# Designing a minibinder against a Sulfuriflexus Hpt domain

The target was an Hpt domain-containing protein from Sulfuriflexus.

Target sequence: METTTPIYDKDLSLQLAGGKPDLAEQMLGMLLRDLPQLCEQANVAAAANDNEALFRSVHKINGSTRYCGVPALGEAADELELEIKAGSTDITAAIQRLNEEAERLIALKKQ

Starting minibinder: MKIFLSEAERRELKRKRRNLKKILRFFDEAYFGDPDADEDSLREFKRFRRKVLKYLREIAKLL

Modelled complex:
């Protein structure tokens, strides 16, 4: 049986929020509100070779995903942040994966 | 009668406190430290922040 990293893990989201469903829901809502702009900032910064702006936007995404029970987006953000820190010269695939997982999360929660 | 916390219950409350403090530390920087944060996002964050502080006070009363 194939397994994949879930887009949203409700039990994990609740656990990370100290067992408080209203807190978990509010954190996810804040992430979903900010995510499109943060991803756009990262895309613009990468195209401009602005590593400081790129790190800031990706770090905010990565940190926010640590508390929201969104493992797929969290893995993409963490991998991209590590490549930025390592000074990787080709982060195109990692940025594309970040954008894809962000779109998947947004689409899932619109339903 | 006084309510007694088991060692497991006490450890769980301390873990929740630690997680909530980490949330505050990160999100305070992400919102209050962001010069470009918009007013609606800051207002929502402040409501969230009050909720986290309330839960931290509740845990402190038990520990």
């Amino acid at each position: 049986m194939e397994t994949t990293t879930p887009i949203y893990d409700k039990d994990l989201s609740l656990q990370l929020a100290g067992g408080k469903p209203d807190l978990a829901e509010q954190m996810l809502g804040m992430l979903l509100r900010d995510l499109p702009q943060l991803c756009e900032q990262a895309n613009v910064a990468a195209a401009a070779n602005d590593n400081e702006a790129l790190f800031r936007s990706v770090h905010k995404i990565n940190g926010s995903t640590r508390y929201c029970g969104v493992p797929a987006l969290g893995e993409a953000a963490d991998e991209l942040e590590l490549e930025i820190k390592a000074g990787s010269t080709d982060i195109t695939a990692a940025i594309q994966r970040l954008n894809e997982e962000a779109e998947r999360l947004i689409a899932l929660k619109k339903q | 009668m006084k309510i007694f916390l088991s060692e497991a219950e006490r450890r769980e409350l301390k873990r929740k406190r630690r997680n909530l403090k980490k949330i505050l530390r990160f999100f305070d920087e992400a919102y209050f430290g962001d010069p470009d944060a918009d007013e609606d996002s800051l207002r929502e964050f402040k409501r969230f922040r009050r909720k986290v502080l309330k839960y931290l006070r509740e845990i402190a009363k038990l520990l």

Every structure and outcome described here was computed, and none came from a binding experiment.

## The binder helices near target Tyr67 and Asp34

Step 1 changed binder Lys22 to Tyr and Ser41 to Glu, and the pair was predicted to weaken binding. On helix 1, the tyrosine lay against target Tyr67, as the lysine had. On helix 2, Ser41 had only grazed target Arg33 and Asp34, whereas glutamate put a negative charge near that aspartate. Repulsion was a plausible cause, although the two replacements were not tested separately. The starting sequence remained the working design.

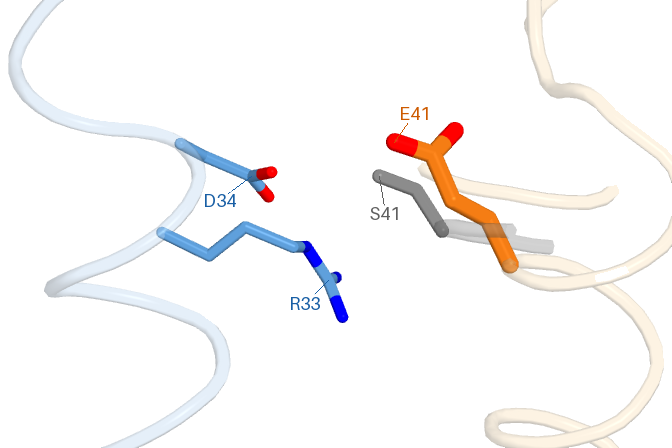
Binder Ser41 to Glu beside target Arg33 and Asp34, with the old side chain in gray, the new one in orange and target residues in blue. Only one of the repeated predictions is pictured each time, with dashes for its possible hydrogen bonds; some don't hold up in repeat predictions, and the text doesn't count them.

In step 2, binder Lys16 to Ala and Ile23 to Ala were together predicted to improve binding. Ala16 still touched target Gly18, while Ala23 kept target Tyr67 but let go of Met27. Binder Leu20 now reached target Ala17, and binder Tyr55 moved its hydrogen bond from target Asp22 to the backbone of Gly18. Smaller side chains may have let helix 1 settle more snugly, outweighing losses such as the salt bridge from binder Lys51 to target Asp22. Both alanines entered the working design.

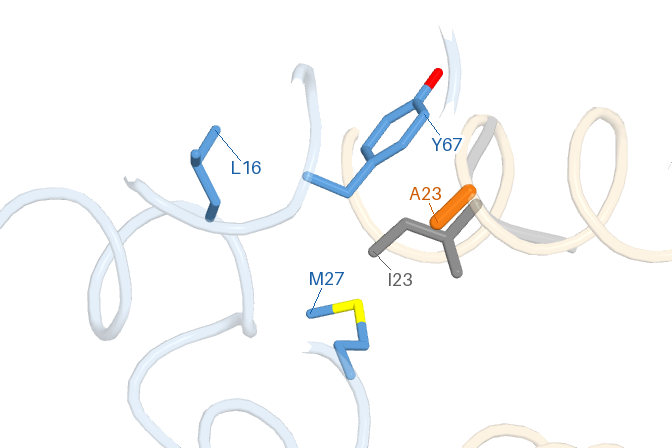
Binder Ile23 to Ala, with target Leu16, Met27 and Tyr67.

## The target surfaces around Gln26 and Lys60

Step 3 took binder Phe48 to Val and Tyr55 to Gln, and predicted affinity was much lower. From helix 2, Phe48 had spread across target Leu23, Gln26, Met27 and Met30, while Tyr55 had rested on target loop residues Gly18 and Lys20. The variant could not be placed reliably on the target, so its contacts were unknown. Losing both rings probably removed too much packing surface, and neither replacement was kept.

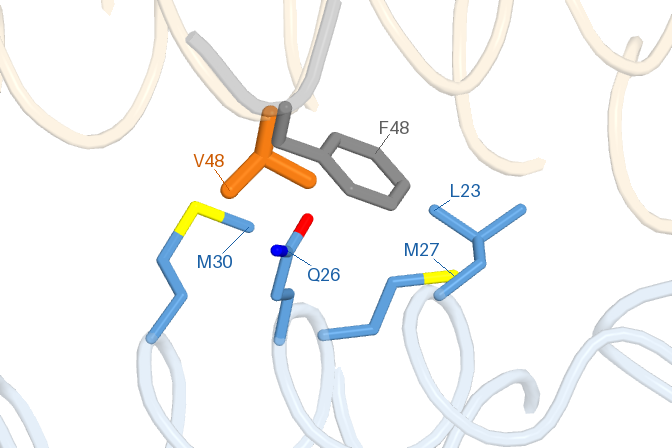
Binder Phe48 to Val, with target Leu23, Gln26, Met27 and Met30.

Binder Lys22 to Met and Ala30 to Gly, in step 4, were predicted to be deleterious. Methionine preserved the contact with target Tyr67, but glycine lost the packing and backbone hydrogen bond that Ala30 had made with target Lys60. Glycine also tends to loosen a helix, which may have added to the cost. The working design stayed as it was.

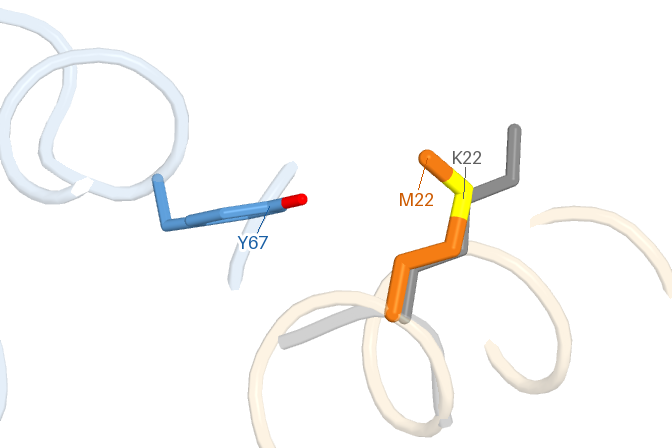
Binder Lys22 to Met beside target Tyr67.

Step 5, binder Arg47 to Lys with Lys51 to Asp, was predicted to strengthen binding. Position 47 only brushed target Gln26 with either side chain. Asp51 kept the lysine's hydrogen bond to Gln26, but gave up its packing against target Leu23 and Gln26 and sat near the like charge of target Asp22. These contacts did not explain the gain. Both replacements were carried forward.

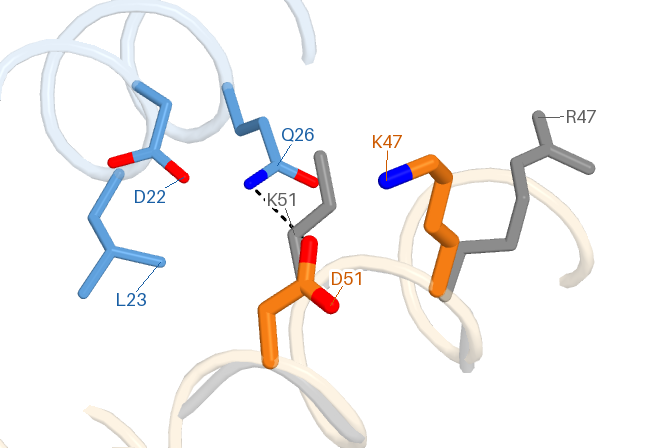
Binder Lys51 to Asp and Arg47 to Lys, with target Asp22, Leu23 and Gln26.

## Along binder helix 1

Step 6 changed binder Phe26 to His and Ala30 to Leu, and predicted binding was reduced. Phe26 had covered target Lys60, Gly63, Ser64 and Tyr67. Histidine kept Gly63 and Tyr67 and hydrogen-bonded to the Gly63 backbone, while Leu30 engaged Lys60 and Gly63. Farther away, binder Glu44 lost its salt bridge to target Arg33. A glycine leaves a shallow spot on a helix, which a broad, nonpolar ring may have covered better. The pair was set aside.

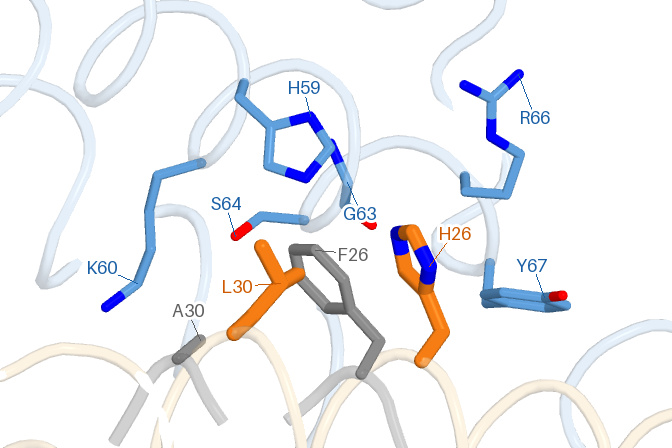
Binder Phe26 to His and Ala30 to Leu, with target residues including Lys60, Gly63, Ser64 and Tyr67.

In step 7, binder Leu20 to Val with Phe26 to His was predicted to impair binding severely. Leu20 had reached target Ala17 and Leu23, but no trustworthy complex emerged for the variant. Since His26 had allowed a modelled complex in step 6, the shorter valine may have added damage, or Leu30 may have partly compensated earlier. Neither replacement was adopted.

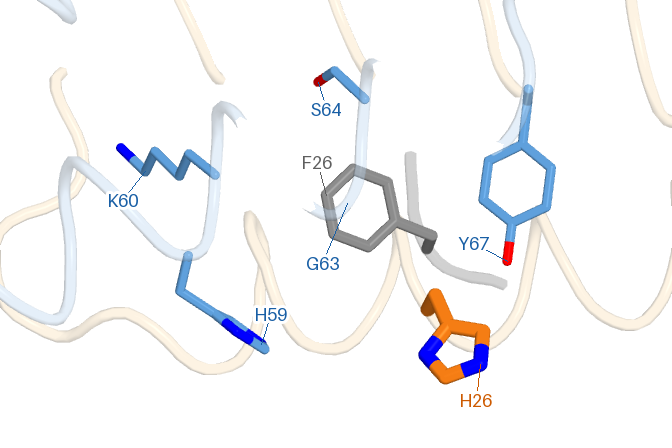
Binder Phe26 to His, with target His59, Lys60, Gly63, Ser64 and Tyr67.

Binder Lys22 to Arg and Asp40 to Ala, in step 8, were predicted to be neutral. Arginine, long and positively charged like lysine, also lay against target Tyr67. Position 40 hardly reached target Arg33 before or after, so there was apparently little to lose there. The working design retained Lys22 and Asp40.

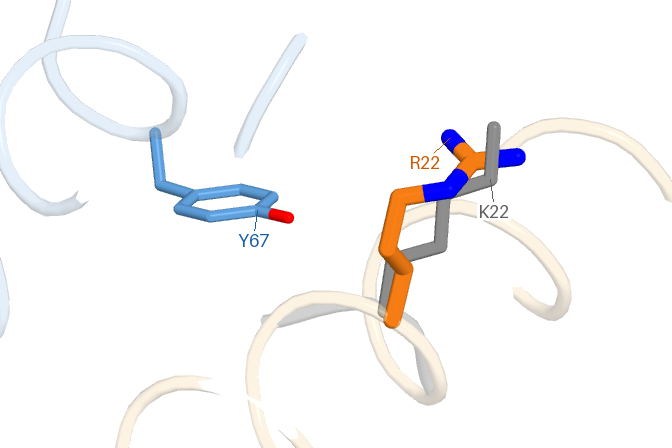
Binder Lys22 to Arg beside target Tyr67.

Step 9 combined binder Ala16 to Met with Lys22 to Arg, and predicted affinity fell sharply. Met16 still touched target Gly18, while Arg22 now only skimmed target Tyr67. Gains from step 2 were undone: binder Leu20 left target Ala17, and the hydrogen bond from binder Tyr55 returned from the Gly18 backbone to target Asp22. Because Arg22 had been tolerated in step 8, methionine was the likelier cause, perhaps by crowding the target loop. The variant was dropped.

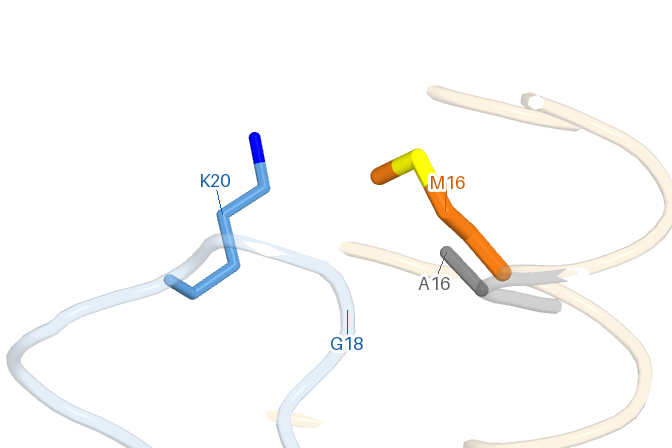
Binder Ala16 to Met, with target Gly18 and Lys20.

## The target helix from Leu23 to Arg33

In step 10, binder Phe27 to Lys and Phe48 to Ile were predicted to be strongly deleterious. Phe27 had contacted target Met27, Met30, Ser64 and Tyr67, sharing the methionines with Phe48. No dependable binding arrangement was found afterward. Methionine packs well against aromatic rings, and a charged side chain alongside a smaller, branched one probably suited this patch poorly. Both phenylalanines stayed.

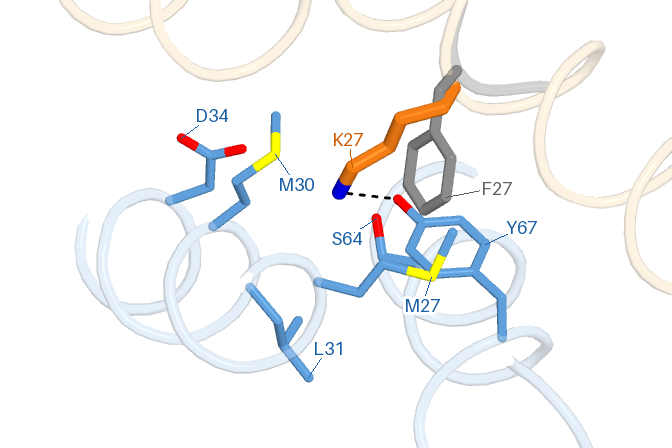
Binder Phe27 to Lys, with target residues including Met27, Met30, Ser64 and Tyr67.

Step 11 changed binder Ala16 to Val and Phe48 to Asp, and predicted binding was greatly reduced. The complex was too uncertain for its contacts to be read. Aspartate would have brought a charge among target Leu23, Met27 and Met30, where shedding its water would be costly, and valine may also have crowded target Gly18. Neither was carried forward.

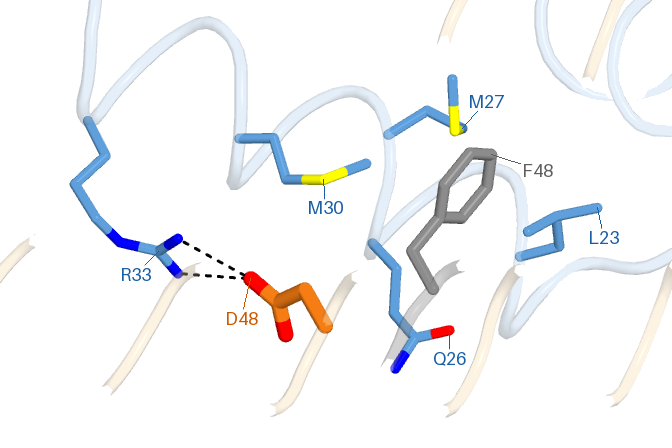
Binder Phe48 to Asp, with target Leu23, Gln26, Met27, Met30 and Arg33.

With binder Lys21 to Glu and Val52 to Ala in step 12, predicted binding was essentially unchanged. Position 21 had no lasting contact with the target, whichever charge it carried. Ala52 lost most of the valine's contact with target Leu23, but binder Tyr55 now touched that leucine and may have compensated. The working design was left alone.

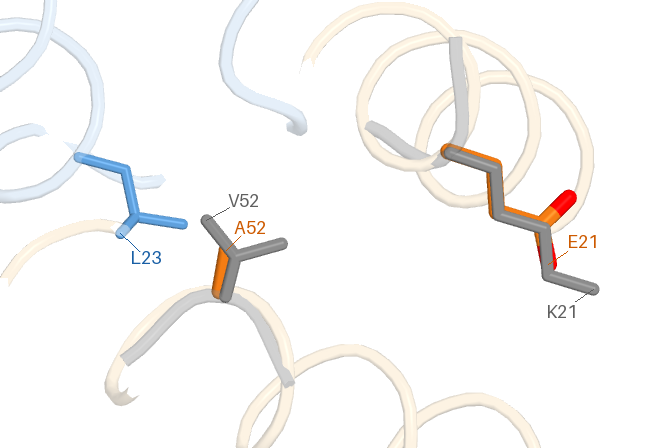
Binder Val52 to Ala and Lys21 to Glu, with target Leu23.

Step 13, binder Leu20 to Val with Asp51 to Val, was predicted to weaken binding markedly. Val20 lost target Ala17 and only grazed target Leu16 and Leu23. Val51 removed the like charge near target Asp22, but also the hydrogen bond to target Gln26. Both variants containing Val20 had now fared badly, suggesting that leucine's reach mattered, though neither isolated it. The pair was discarded.

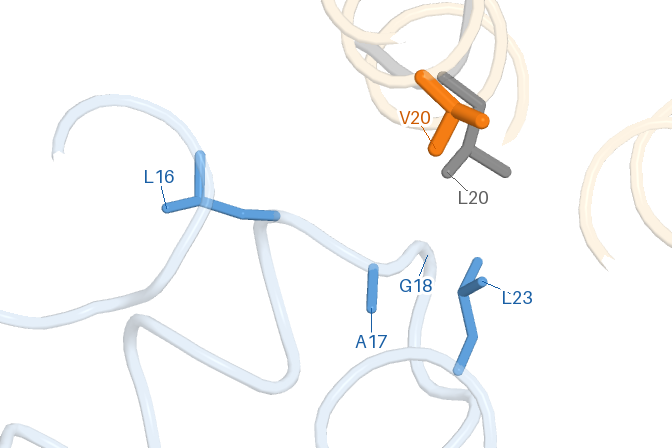
Binder Leu20 to Val, with target Leu16, Ala17, Gly18 and Leu23.

Binder Arg15 to Asn and Glu44 to Trp, in step 14, were predicted to be roughly neutral. Asparagine gave up only a faint contact with target Gln15. Tryptophan lost the salt bridge to target Arg33 but still lay against that residue. An aromatic ring can pair favorably with arginine, so one interaction may have stood in for the other. Arg15 and Glu44 remained in the working design.

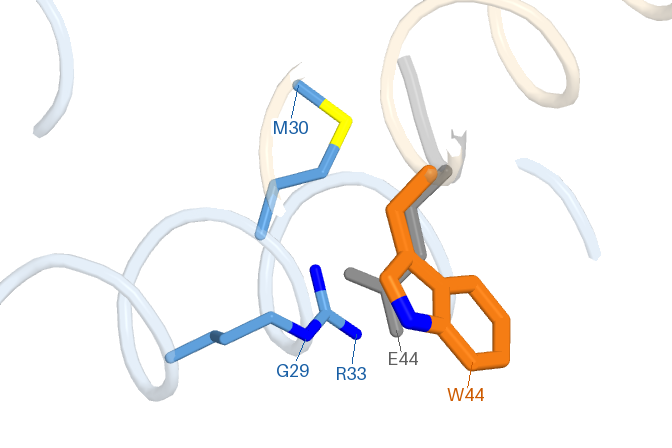
Binder Glu44 to Trp, with target Gly29, Met30 and Arg33.

## The binder's aromatic side chains

Step 15 took binder Phe26 to Ile and Phe48 to Leu, and predicted affinity was far lower. Ile26 held target Gly63 and Tyr67 but lost Lys60 and Ser64. Leu48 no longer reached target Leu23, and binder Phe27 slipped off target Met30. Both new side chains were hydrophobic, which suggested that size and flatness mattered at one or both positions. The replacements were not kept.

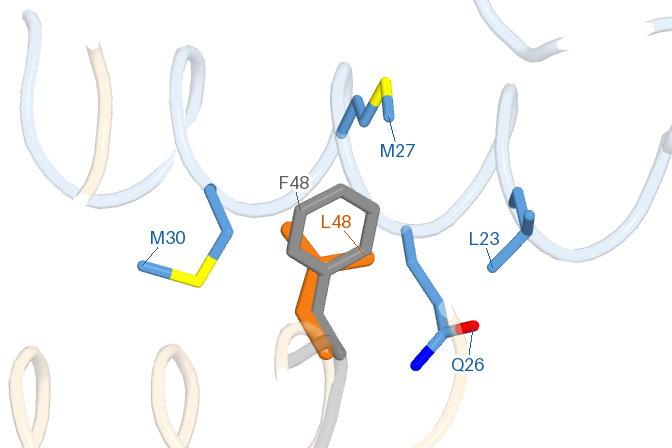
Binder Phe48 to Leu, with target Leu23, Gln26, Met27 and Met30.

In step 16, binder Phe27 to Ala and Tyr31 to His were predicted to impair binding greatly. Alanine retained only a light touch on target Met30, losing Met27, Ser64 and Tyr67. Tyr31 had rested on Met30 and hydrogen-bonded to target Asp34, whereas histidine merely brushed target Met30 and Arg33. Together they probably left the methionine patch poorly covered, and the working design did not change.

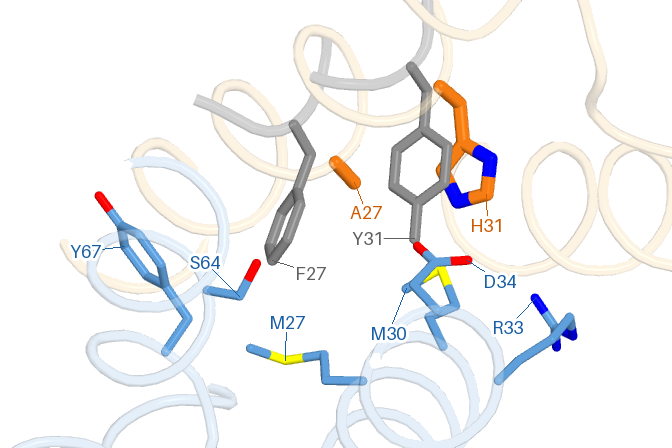
Binder Phe27 to Ala and Tyr31 to His, with target residues including Met27, Met30, Asp34 and Tyr67.

## The interface as a whole

The best design came from step 5 and carried Lys16 to Ala, Ile23 to Ala, Arg47 to Lys and Lys51 to Asp. Its predicted binding was much improved over the start, and its interface was modelled with confidence.

Final minibinder: MKIFLSEAERRELKRARRNLKKALRFFDEAYFGDPDADEDSLREFKKFRRDVLKYLREIAKLL

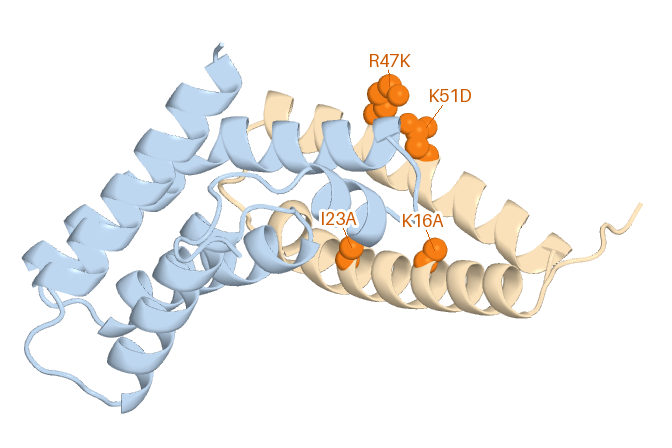
The whole final complex, with the target in pale blue, the binder in pale orange and side chains that differ from the start as orange spheres.

Because replacements came in pairs, preferences at single positions remained inferences. The predictions favored an aromatic core on the binder: Phe26 over target Gly63 and Tyr67, Phe27 between Tyr67 and target Met27 and Met30, and Phe48 across those methionines and target Leu23. Around it, they favored binder Leu20 reaching target Ala17, and tyrosines at binder positions 31 and 55 hydrogen-bonding to target Asp34 and the Gly18 backbone, respectively. Small side chains suited binder positions 16 and 23, and a hydrogen-bonding partner for target Gln26 suited position 51.

Salt bridges joined binder Asp34 to target Lys60 and binder Glu44 to target Arg33, although the latter appeared replaceable. Binder positions 15, 21, 40 and 52 also tolerated the changes tried. The predictions argued against shrinking the core rings or replacing them with charges, shortening binder Leu20, adding bulk at position 16, putting glycine at position 30, or placing an acid at position 41 beside target Asp34.